# Nanobody mutations at a helical site on an LprI domain protein

A tryptophan on one of the target's helices marked the site, a large aromatic side chain among arginines, acidic residues and small nonpolar patches. The target was the lysozyme inhibitor LprI N-terminal domain-containing protein of Cognatiyoonia koreensis, and the binder was a 113-residue nanobody (VHH).

Target sequence: MCSMRILLFVFLTAANPCFADLSSPEAQLRTFANCAGRLTAQLEFEWLMLDGNSAATQEQRQQIVDILNSMIPDGRGREVLAWRTDARAAQRGLLERAQFASDNTDAAWAKKAAARYLASCTAFLLS

Starting nanobody: EVQLVESGGGVVQPGGSLRLSCVASRITISIDEMAWYRQTPGNQRDWLATIFPNGRALYADSVKGRFTVSRDNAKNTVYLQMNSLRPEDTALYYCRDDLRDYWGQGTLVTVSS

Co-folded model of the target and the binder:
Amino acid sequence: MCSMRILLFVFLTAANPCFADLSSPEAQLRTFANCAGRLTAQLEFEWLMLDGNSAATQEQRQQIVDILNSMIPDGRGREVLAWRTDARAAQRGLLERAQFASDNTDAAWAKKAAARYLASCTAFLLS
Amino acid sequence: EVQLVESGGGVVQPGGSLRLSCVASRITISIDEMAWYRQTPGNQRDWLATIFPNGRALYADSVKGRFTVSRDNAKNTVYLQMNSLRPEDTALYYCRDDLRDYWGQGTLVTVSS
């Protein structure tokens, strides 16, 4: 679930930060763990599909992983890596639905969702 | 085929040390997070340590201070140095490539008097 559930309509303010929550150290940690997982799934899927974008995705993933690595508190490694694992599974599921679902409407929704989650993660890398 | 091959397991007395190795073939692990897990009969695999491409490491509380993970990218290898071993460290030890989701077959460590 993304703050996207909340991307319902909190007048303009929710639109911008809804995919990424950096309001506190805890929220930052969750956001980067989630993004590391989603970029991992994306890269893995691009390798599987022989997608030409995999080099760009690999670079983006590396930058997010480096950020996450720098912020994990002592004693929280197991928890943070579990968040990454959960996010990886969630993104993999969307990518598989986008590619292989027989219902075109479902596949289109999954494709859009996967892309929006990924875009929210890569936005951190544009400065 | 991609393989991760663990070695260095064996029988050791409490308080002893062992060094495990995990050698990857058919993939280059230099950009991959690599991890060590262990498993006792009837239980799920338990995470022990993760080492990032730049050499930084995370540890489970149960092994922190006793185990050290390291990597040698030139040899495509990850190590687990295990010191101050205890009977409860007896397990099958697995190497995992966290980026590519590959597992080794494991190496047995037995700590007994």
């Amino acid at each position: 679930m993304c703050s996207m559930r909340i991307l319902l309509f909190v007048f303009l303010t929710a639109a911008n930060p809804c995919f990424a929550d950096l309001s506190s150290p805890e929220a930052q940690l969750r956001t980067f763990a989630n993004c590391a997982g989603r970029l991992t799934a994306q890269l893995e899927f691009e390798w599987l599909m022989l997608d030409g974008n995999s080099a760009a995705t690999q670079e983006q993933r590396q930058q997010i992983v480096d950020i996450l690595n720098s912020m994990i508190p002592d004693g929280r490694g197991r928890e943070v890596l579990a968040w990454r694992t959960d996010a990886r599974a969630a993104q993999r599921g969307l990518l598989e639905r986008a590619q292989f679902a027989s219902d075109n409407t479902d596949a289109a929704w999954a494709k859009k969702a996967a892309a929006r989650y990924l875009a929210s993660c890569t936005a951190f890398l544009l400065s | 085929e991609v393989q991760l091959v663990e070695s260095g397991g064996g029988v050791v007395q409490p308080g002893g040390s062992l060094r495990l190795s995990c050698v990857a073939s058919r993939i280059t692990i230099s950009i991959d997070e690599m991890a060590w897990y262990r498993q006792t009969p009837g239980n799920q695999r338990d995470w022990l340590a993760t080492i990032f491409p730049n050499g930084r490491a995370l540890y489970a509380d149960s092994v922190k201070g006793r185990f050290t993970v390291s990597r040698d990218n030139a040899k495509n290898t990850v190590y687990l140095q295990m010191n101050s071993l205890r009977p409860e460290d007896t397990a099958l030890y697995y190497c995992r490539d966290d980026l590519r989701d590959y597992w080794g077959q494991g190496t047995l460590v037995t700590v007994s008097s």

All structures, and the effect of every mutation, were computed rather than measured. Numbering is sequential along each chain and follows no antibody scheme. Each round mutated the baseline, the best design up to that point, and was compared with it.

In the starting model, binder Glu33 formed salt bridges with target Arg61 and Arg84. The CDR2 loop lay over target Val65, Asn69 and Ile72, while CDR3 reached target Trp47 and Arg88. The framework, including the binder's own Trp47, met target Gly77, Arg78 and Leu81.

## The CDR2 edge and the target tryptophan

What Pro53Arg did in round 1 was boost predicted binding. The CDR2 proline had only grazed target Gln62, whereas the longer arginine rested against it. Binder Asp32 also gained a salt bridge with target Arg61, while binder Ile31 and Thr50 lost contact with target Gln58 and Leu81, respectively. The benefit may have come from the arginine's reach or from freeing the backbone of proline's constraint. Arg53 was carried forward.

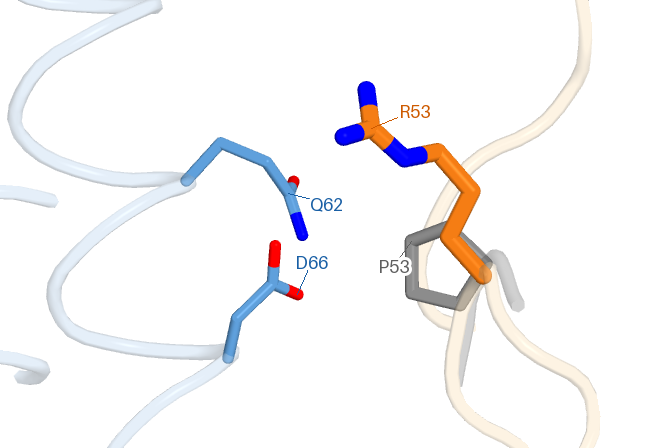
Pro53Arg beside target Gln62 and Asp66, with the old side chain in gray, the new one in orange and target residues in blue. The close-ups each come from a single predicted structure, whose polar contacts are dashed; only those that persist from model to model count as bonds in the text.

In round 2, Arg56Met/Leu58Ser/Arg100Phe was predicted to be a strongly affinity-reducing change. Binder Arg56 had hydrogen-bonded to the backbone of target Asn69 and Ile72, which a methionine side chain cannot do in the same way. Binder Leu58 had covered target Ile72, Gly77 and Leu81, and binder Arg100 had leaned on target Trp47. The variant could not be placed reliably, and no single mutation could be blamed.

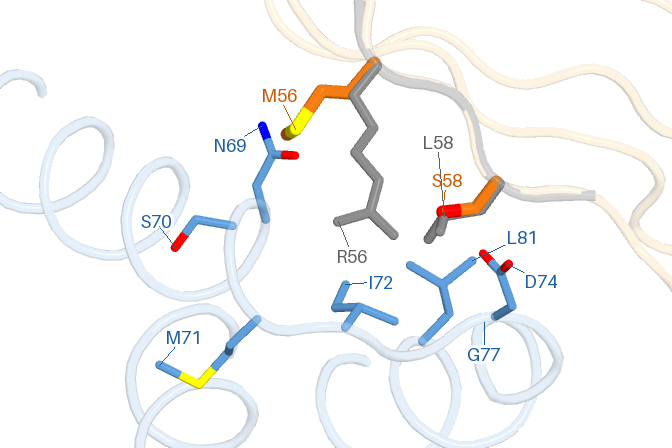
Arg56Met and Leu58Ser laid onto the earlier pose, near target Asn69, Ile72, Gly77 and Leu81.

Round 3 tested Leu99Phe: a far worse binder in the prediction. Like leucine, the CDR3 phenylalanine touched target Trp47 and Arg61 and made a backbone hydrogen bond to target Arg88. It even added target Leu43, so the contacts did not explain the loss. Leu99 was retained.

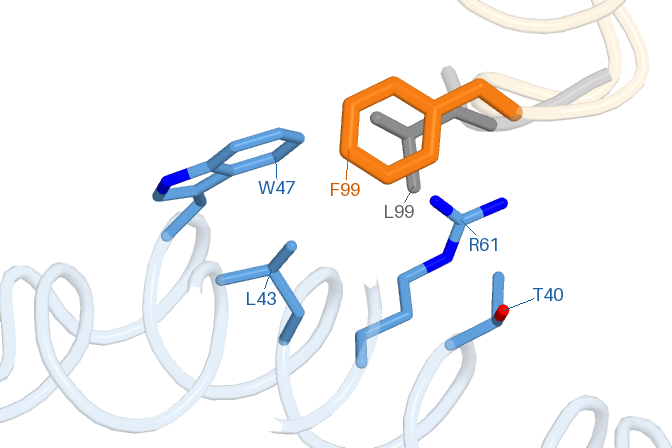
Leu99Phe among target Thr40, Leu43, Trp47 and Arg61.

## Around target Glu59 and Arg61

Ile31Arg, in round 4, improved modelled binding. The CDR1 isoleucine no longer had a stable partner, whereas arginine formed a salt bridge with target Glu59, plausibly exploiting an unused negative charge. Binder Glu33 also settled against target Val65, and binder Arg56 paired with target Asp74. The contacts of binder Asp32 with target Arg61 and of binder Leu58 with target Leu81 disappeared. Arg31 joined the baseline.

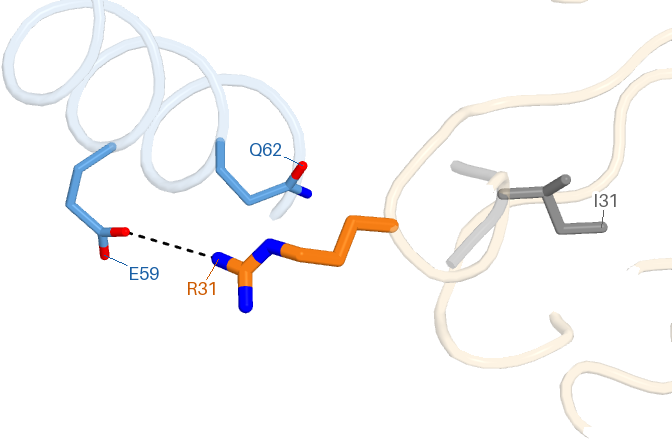
Ile31Arg near target Glu59 and Gln62, with the old binder laid onto the new pose.

The predicted affinity of Leu99Gln, in round 5, came out behind the baseline. Glutamine stayed against target Arg61 and hydrogen-bonded to it, but gave up the contact with target Trp47 and the backbone bond to target Arg88. Binder Glu33 also left target Val65. The new polar bond apparently did not repay the loss of leucine's nonpolar fit against the indole ring, and the mutation was dropped.

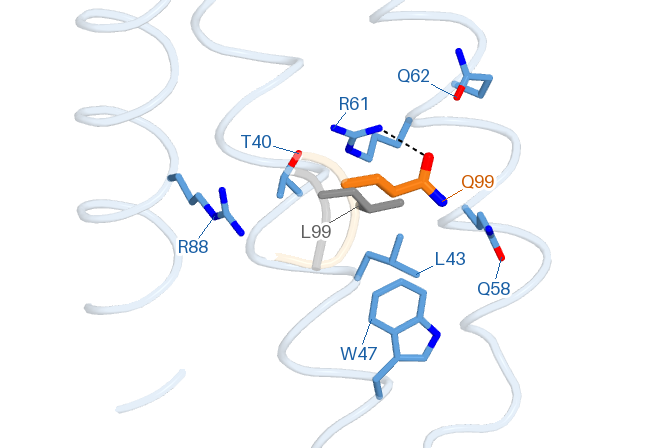
Leu99Gln with target Trp47, Arg61 and Arg88.

## The surface around target Val65 and Asn69

According to the prediction, Phe52His in round 6 left the binder about as good at holding the target as before. Histidine kept phenylalanine's contacts with target Val65 and Asn69, and its polar ring also reached and hydrogen-bonded to target Asp66. Binder Asn54, however, lost its hydrogen bond to target Asn69, which may have offset the gain. The baseline kept Phe52.

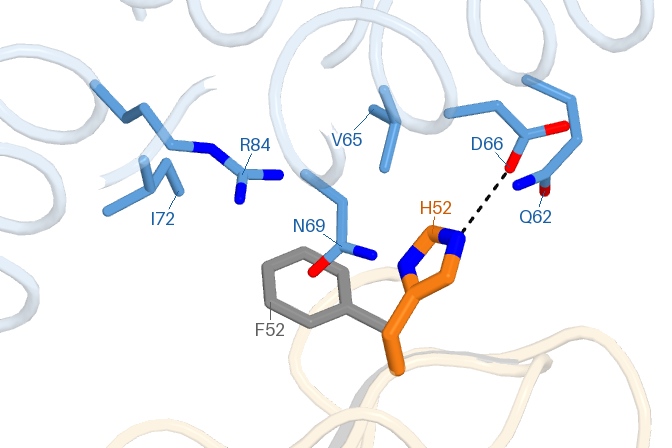
Phe52His beside target Val65, Asp66 and Asn69.

What Glu33Tyr did in round 7 was sharply reduce predicted binding. The glutamate had bridged target Arg61 and Arg84 while touching target Val65, and with tyrosine no dependable arrangement of the complex emerged. A bulky neutral ring was probably a poor substitute for a carboxylate between positive charges. Glu33 stayed.

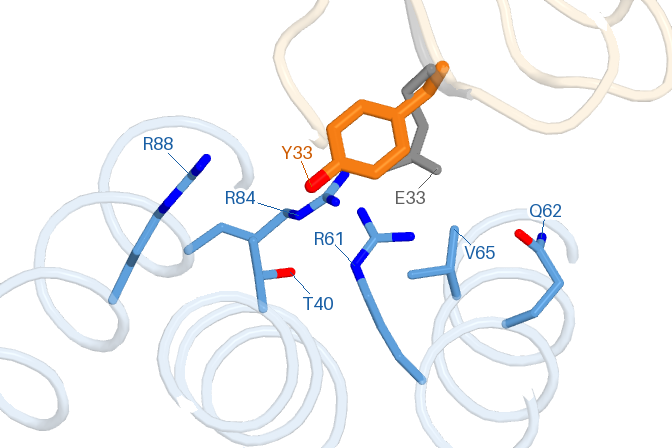
Glu33Tyr laid onto the earlier pose, with target Arg61, Val65 and Arg84.

For the modelled complex, Phe52Ile in round 8 was a strongly affinity-reducing change. The phenyl ring had lain on target Val65 and Asn69, whereas the isoleucine variant's position on the target was uncertain. Since histidine had been tolerated, a flat ring seemed to matter more here than hydrophobicity alone. The baseline was unchanged.

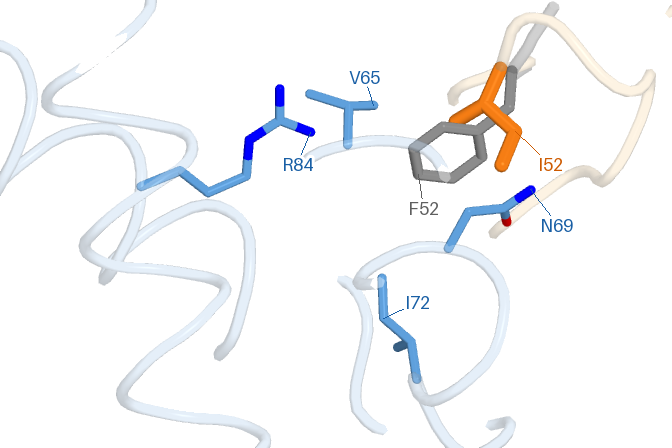
Phe52Ile laid onto the earlier pose, near target Val65, Asn69 and Ile72.

Round 9 tested Phe52His/Asn54Ser/Asp98Glu: a better binder, as computed. His52 lay against target Asp66 and Asn69 and hydrogen-bonded to both, giving up phenylalanine's contact with target Val65. Binder Asn54 had bonded to target Asn69, but the shorter serine scarcely reached it. In CDR3, Glu98 kept the backbone bond that aspartate had made to target Arg88.

Because Phe52His alone had been roughly neutral, the gain appeared to need at least one of the other mutations. Serine may have freed target Asn69 for the histidine, but a contribution from Glu98 could not be separated. All three were carried forward.

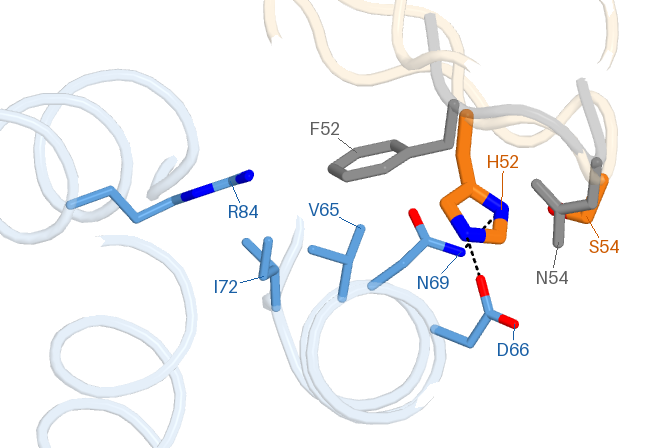
Phe52His and Asn54Ser with target Val65, Asp66 and Asn69.

## CDR3 and the target's arginine cluster

Glu98Thr, in round 10, greatly weakened predicted binding. The nanobody adopted a different pose, in which the backbone at position 98 bonded to target Tyr117 instead of Arg88. Loss of negative charge near the target's arginines, or branching close to the loop backbone, may have disfavored the earlier arrangement. Glu98 was kept.

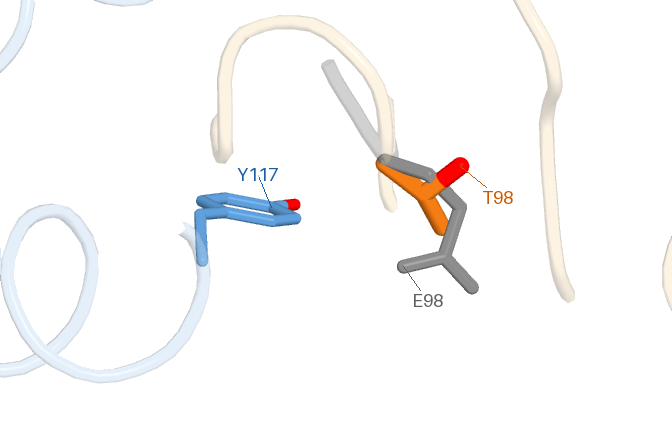
Glu98Thr and target Tyr117, with the old binder laid onto the new pose.

In round 11, the computed affinity of Glu33Lys/Glu98Asp/Leu99Met came out far behind the baseline. No credible pose was obtained. The likeliest cause was the charge reversal at binder position 33, which put lysine where glutamate had paired with target Arg61 and Arg84. Aspartate at binder position 98 had been accommodated earlier, but methionine might have disturbed the fit against target Trp47. The effects were not isolated, and the set was discarded.

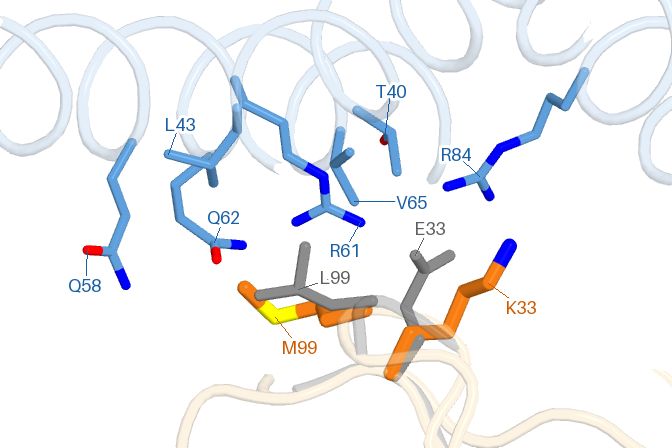
Leu99Met and Glu33Lys laid onto the earlier pose, near target Leu43, Arg61 and Arg84.

According to the prediction, Glu98Gln/Leu99Ala/Asp101Ser in round 12 made the binder much worse at holding the target. The mutations removed negative charge from CDR3 near target Arg88 and shortened the side chain that had met target Trp47 and Arg61. Binder Asp101 had only skimmed target Glu44 and Arg88. The complex was too uncertain to show new contacts, so lost charge and lost packing both remained possible causes. None of the mutations was kept.

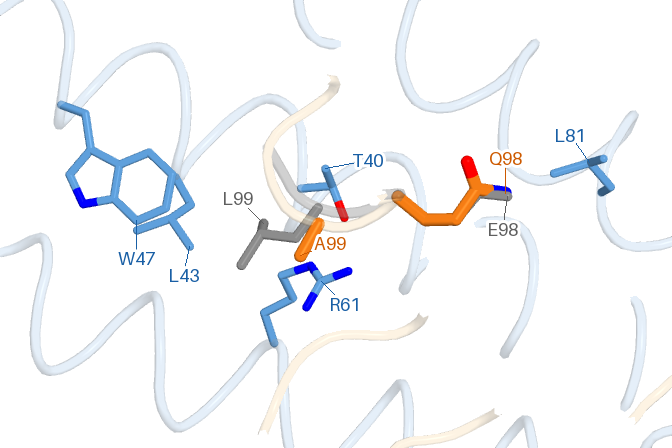
Leu99Ala and Glu98Gln laid onto the earlier pose, with target Leu43, Trp47 and Arg61.

What Glu98Val did in round 13 was cut predicted binding steeply. As with threonine, the pose changed and the backbone bond moved from target Arg88 to Tyr117. Valine and threonine differ in polarity, but both are neutral and beta-branched, so the shared result pointed to charge or shape without distinguishing them. The baseline stood.

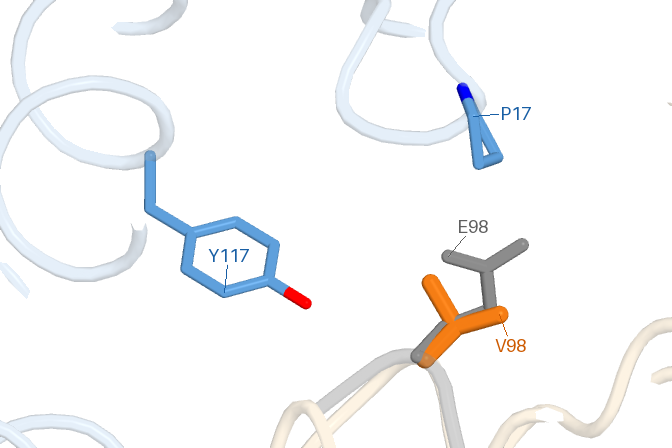
Glu98Val near target Pro17 and Tyr117, with the old binder laid onto the new pose.

## CDR2 against target Asp66 and Asn69

In round 14, His52Ser/Leu58Gln/Arg100Ile was modelled as a severely affinity-reducing change. Serine removed the ring that had bonded to target Asp66 and Asn69, and glutamine put a polar group where leucine had met target Ile72. Binder Arg100 had by then made only glancing contact with target Trp47 and Gln58. The CDR2 mutations were thus the more plausible causes, although no trustworthy pose was available to support this. The variant was set aside.

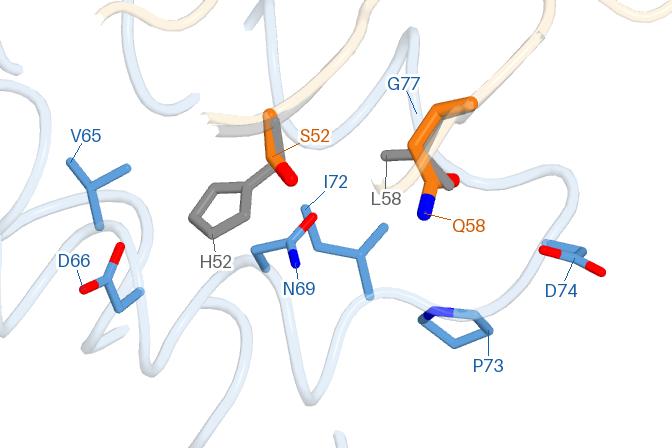
His52Ser and Leu58Gln laid onto the earlier pose, near target Asp66, Asn69 and Ile72.

Round 15 tested His52Tyr: a worse binder by prediction. Tyrosine lay on target Val65 and Asn69, as phenylalanine had, but lacked histidine's hydrogen bonds. Binder Ser54 picked up a bond to target Asn69, while binder Glu33 lost contact with target Val65. A ring apparently preserved the binding mode, but histidine suited this polar patch better and was retained.

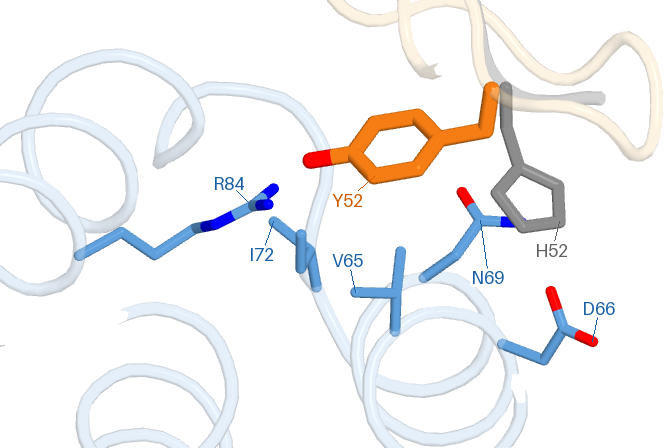
His52Tyr beside target Val65, Asp66 and Asn69.

His52Leu, in round 16, weakened computed binding by a wide margin. Leucine's side chain could not replace the hydrogen bonds to target Asp66 and Asn69, and the nanobody found no well-defined position. Together with the isoleucine result, this suggested that aliphatic side chains were poorly suited to binder position 52. His52 stayed.

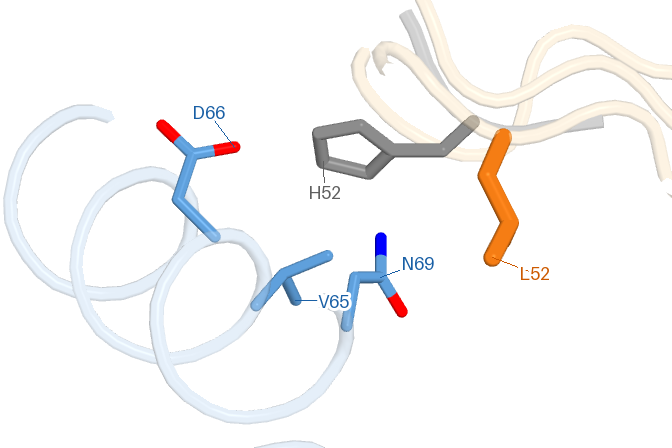
His52Leu laid near target Val65, Asp66 and Asn69.

## CDR3 between target Trp47 and Arg61

The predicted affinity of Leu99Lys, in round 17, fell far behind the baseline. Leucine had sat against target Trp47 and Arg61 with its backbone bonded to target Arg88, whereas the lysine variant had no reliable placement. A positive charge near these arginines was probably unfavorable, and the mutation was not adopted.

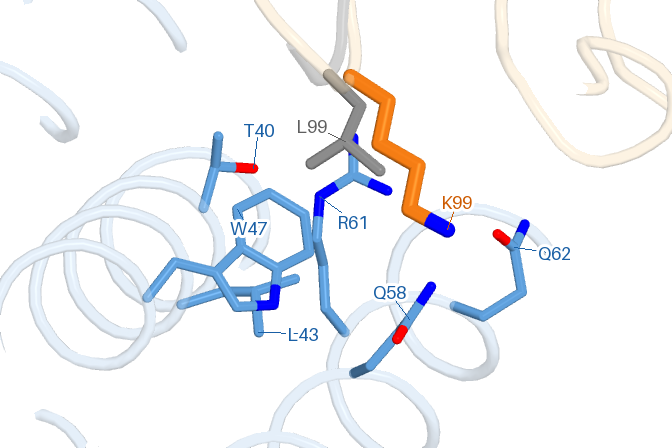
Leu99Lys laid onto the earlier pose, among target Leu43, Trp47 and Arg61.

## The interface as a whole

The best design was the round 9 baseline, Ile31Arg/Phe52His/Pro53Arg/Asn54Ser/Asp98Glu. It was predicted to bind far better than the starting nanobody, and its interface was modelled with confidence.

Final nanobody: EVQLVESGGGVVQPGGSLRLSCVASRITISRDEMAWYRQTPGNQRDWLATIHRSGRALYADSVKGRFTVSRDNAKNTVYLQMNSLRPEDTALYYCRDELRDYWGQGTLVTVSS

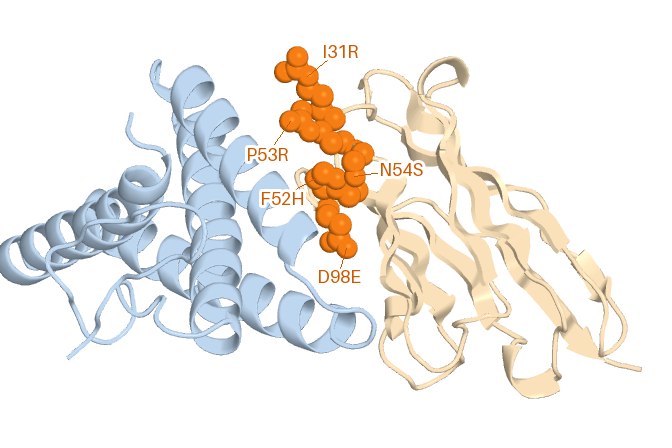
The final complex, with the target in pale blue, the binder in pale orange and side chains that differ from the start as orange spheres.

The predictions favored acidic binder residues facing the target's arginines. Glu33 paired with target Arg61 and Arg84, and Glu98 sat near target Arg88, although it bonded through its backbone. Beside it, Leu99 suited target Trp47 and Arg61 better than the aromatic, polar or basic alternatives tried. Framework Asp46 and Trp47 held the region around target Arg78 but were never varied.

In CDR2, the predictions favored a ring at position 52, best as histidine bonded to target Asp66 and Asn69 in a binder that also carried Ser54 and Glu98. Binder Leu58 covered target Ile72, and binder Arg53 and Arg56 paired with target Asp66 and Asp74, respectively. Arginine was also favored at CDR1 position 31, although its salt bridge with target Glu59 was not among the final contacts. The binder changes to avoid, by these predictions, were removal of the acid at position 33, aliphatic side chains at 52, neutral beta-branched residues at 98 and replacement of the leucine at 99.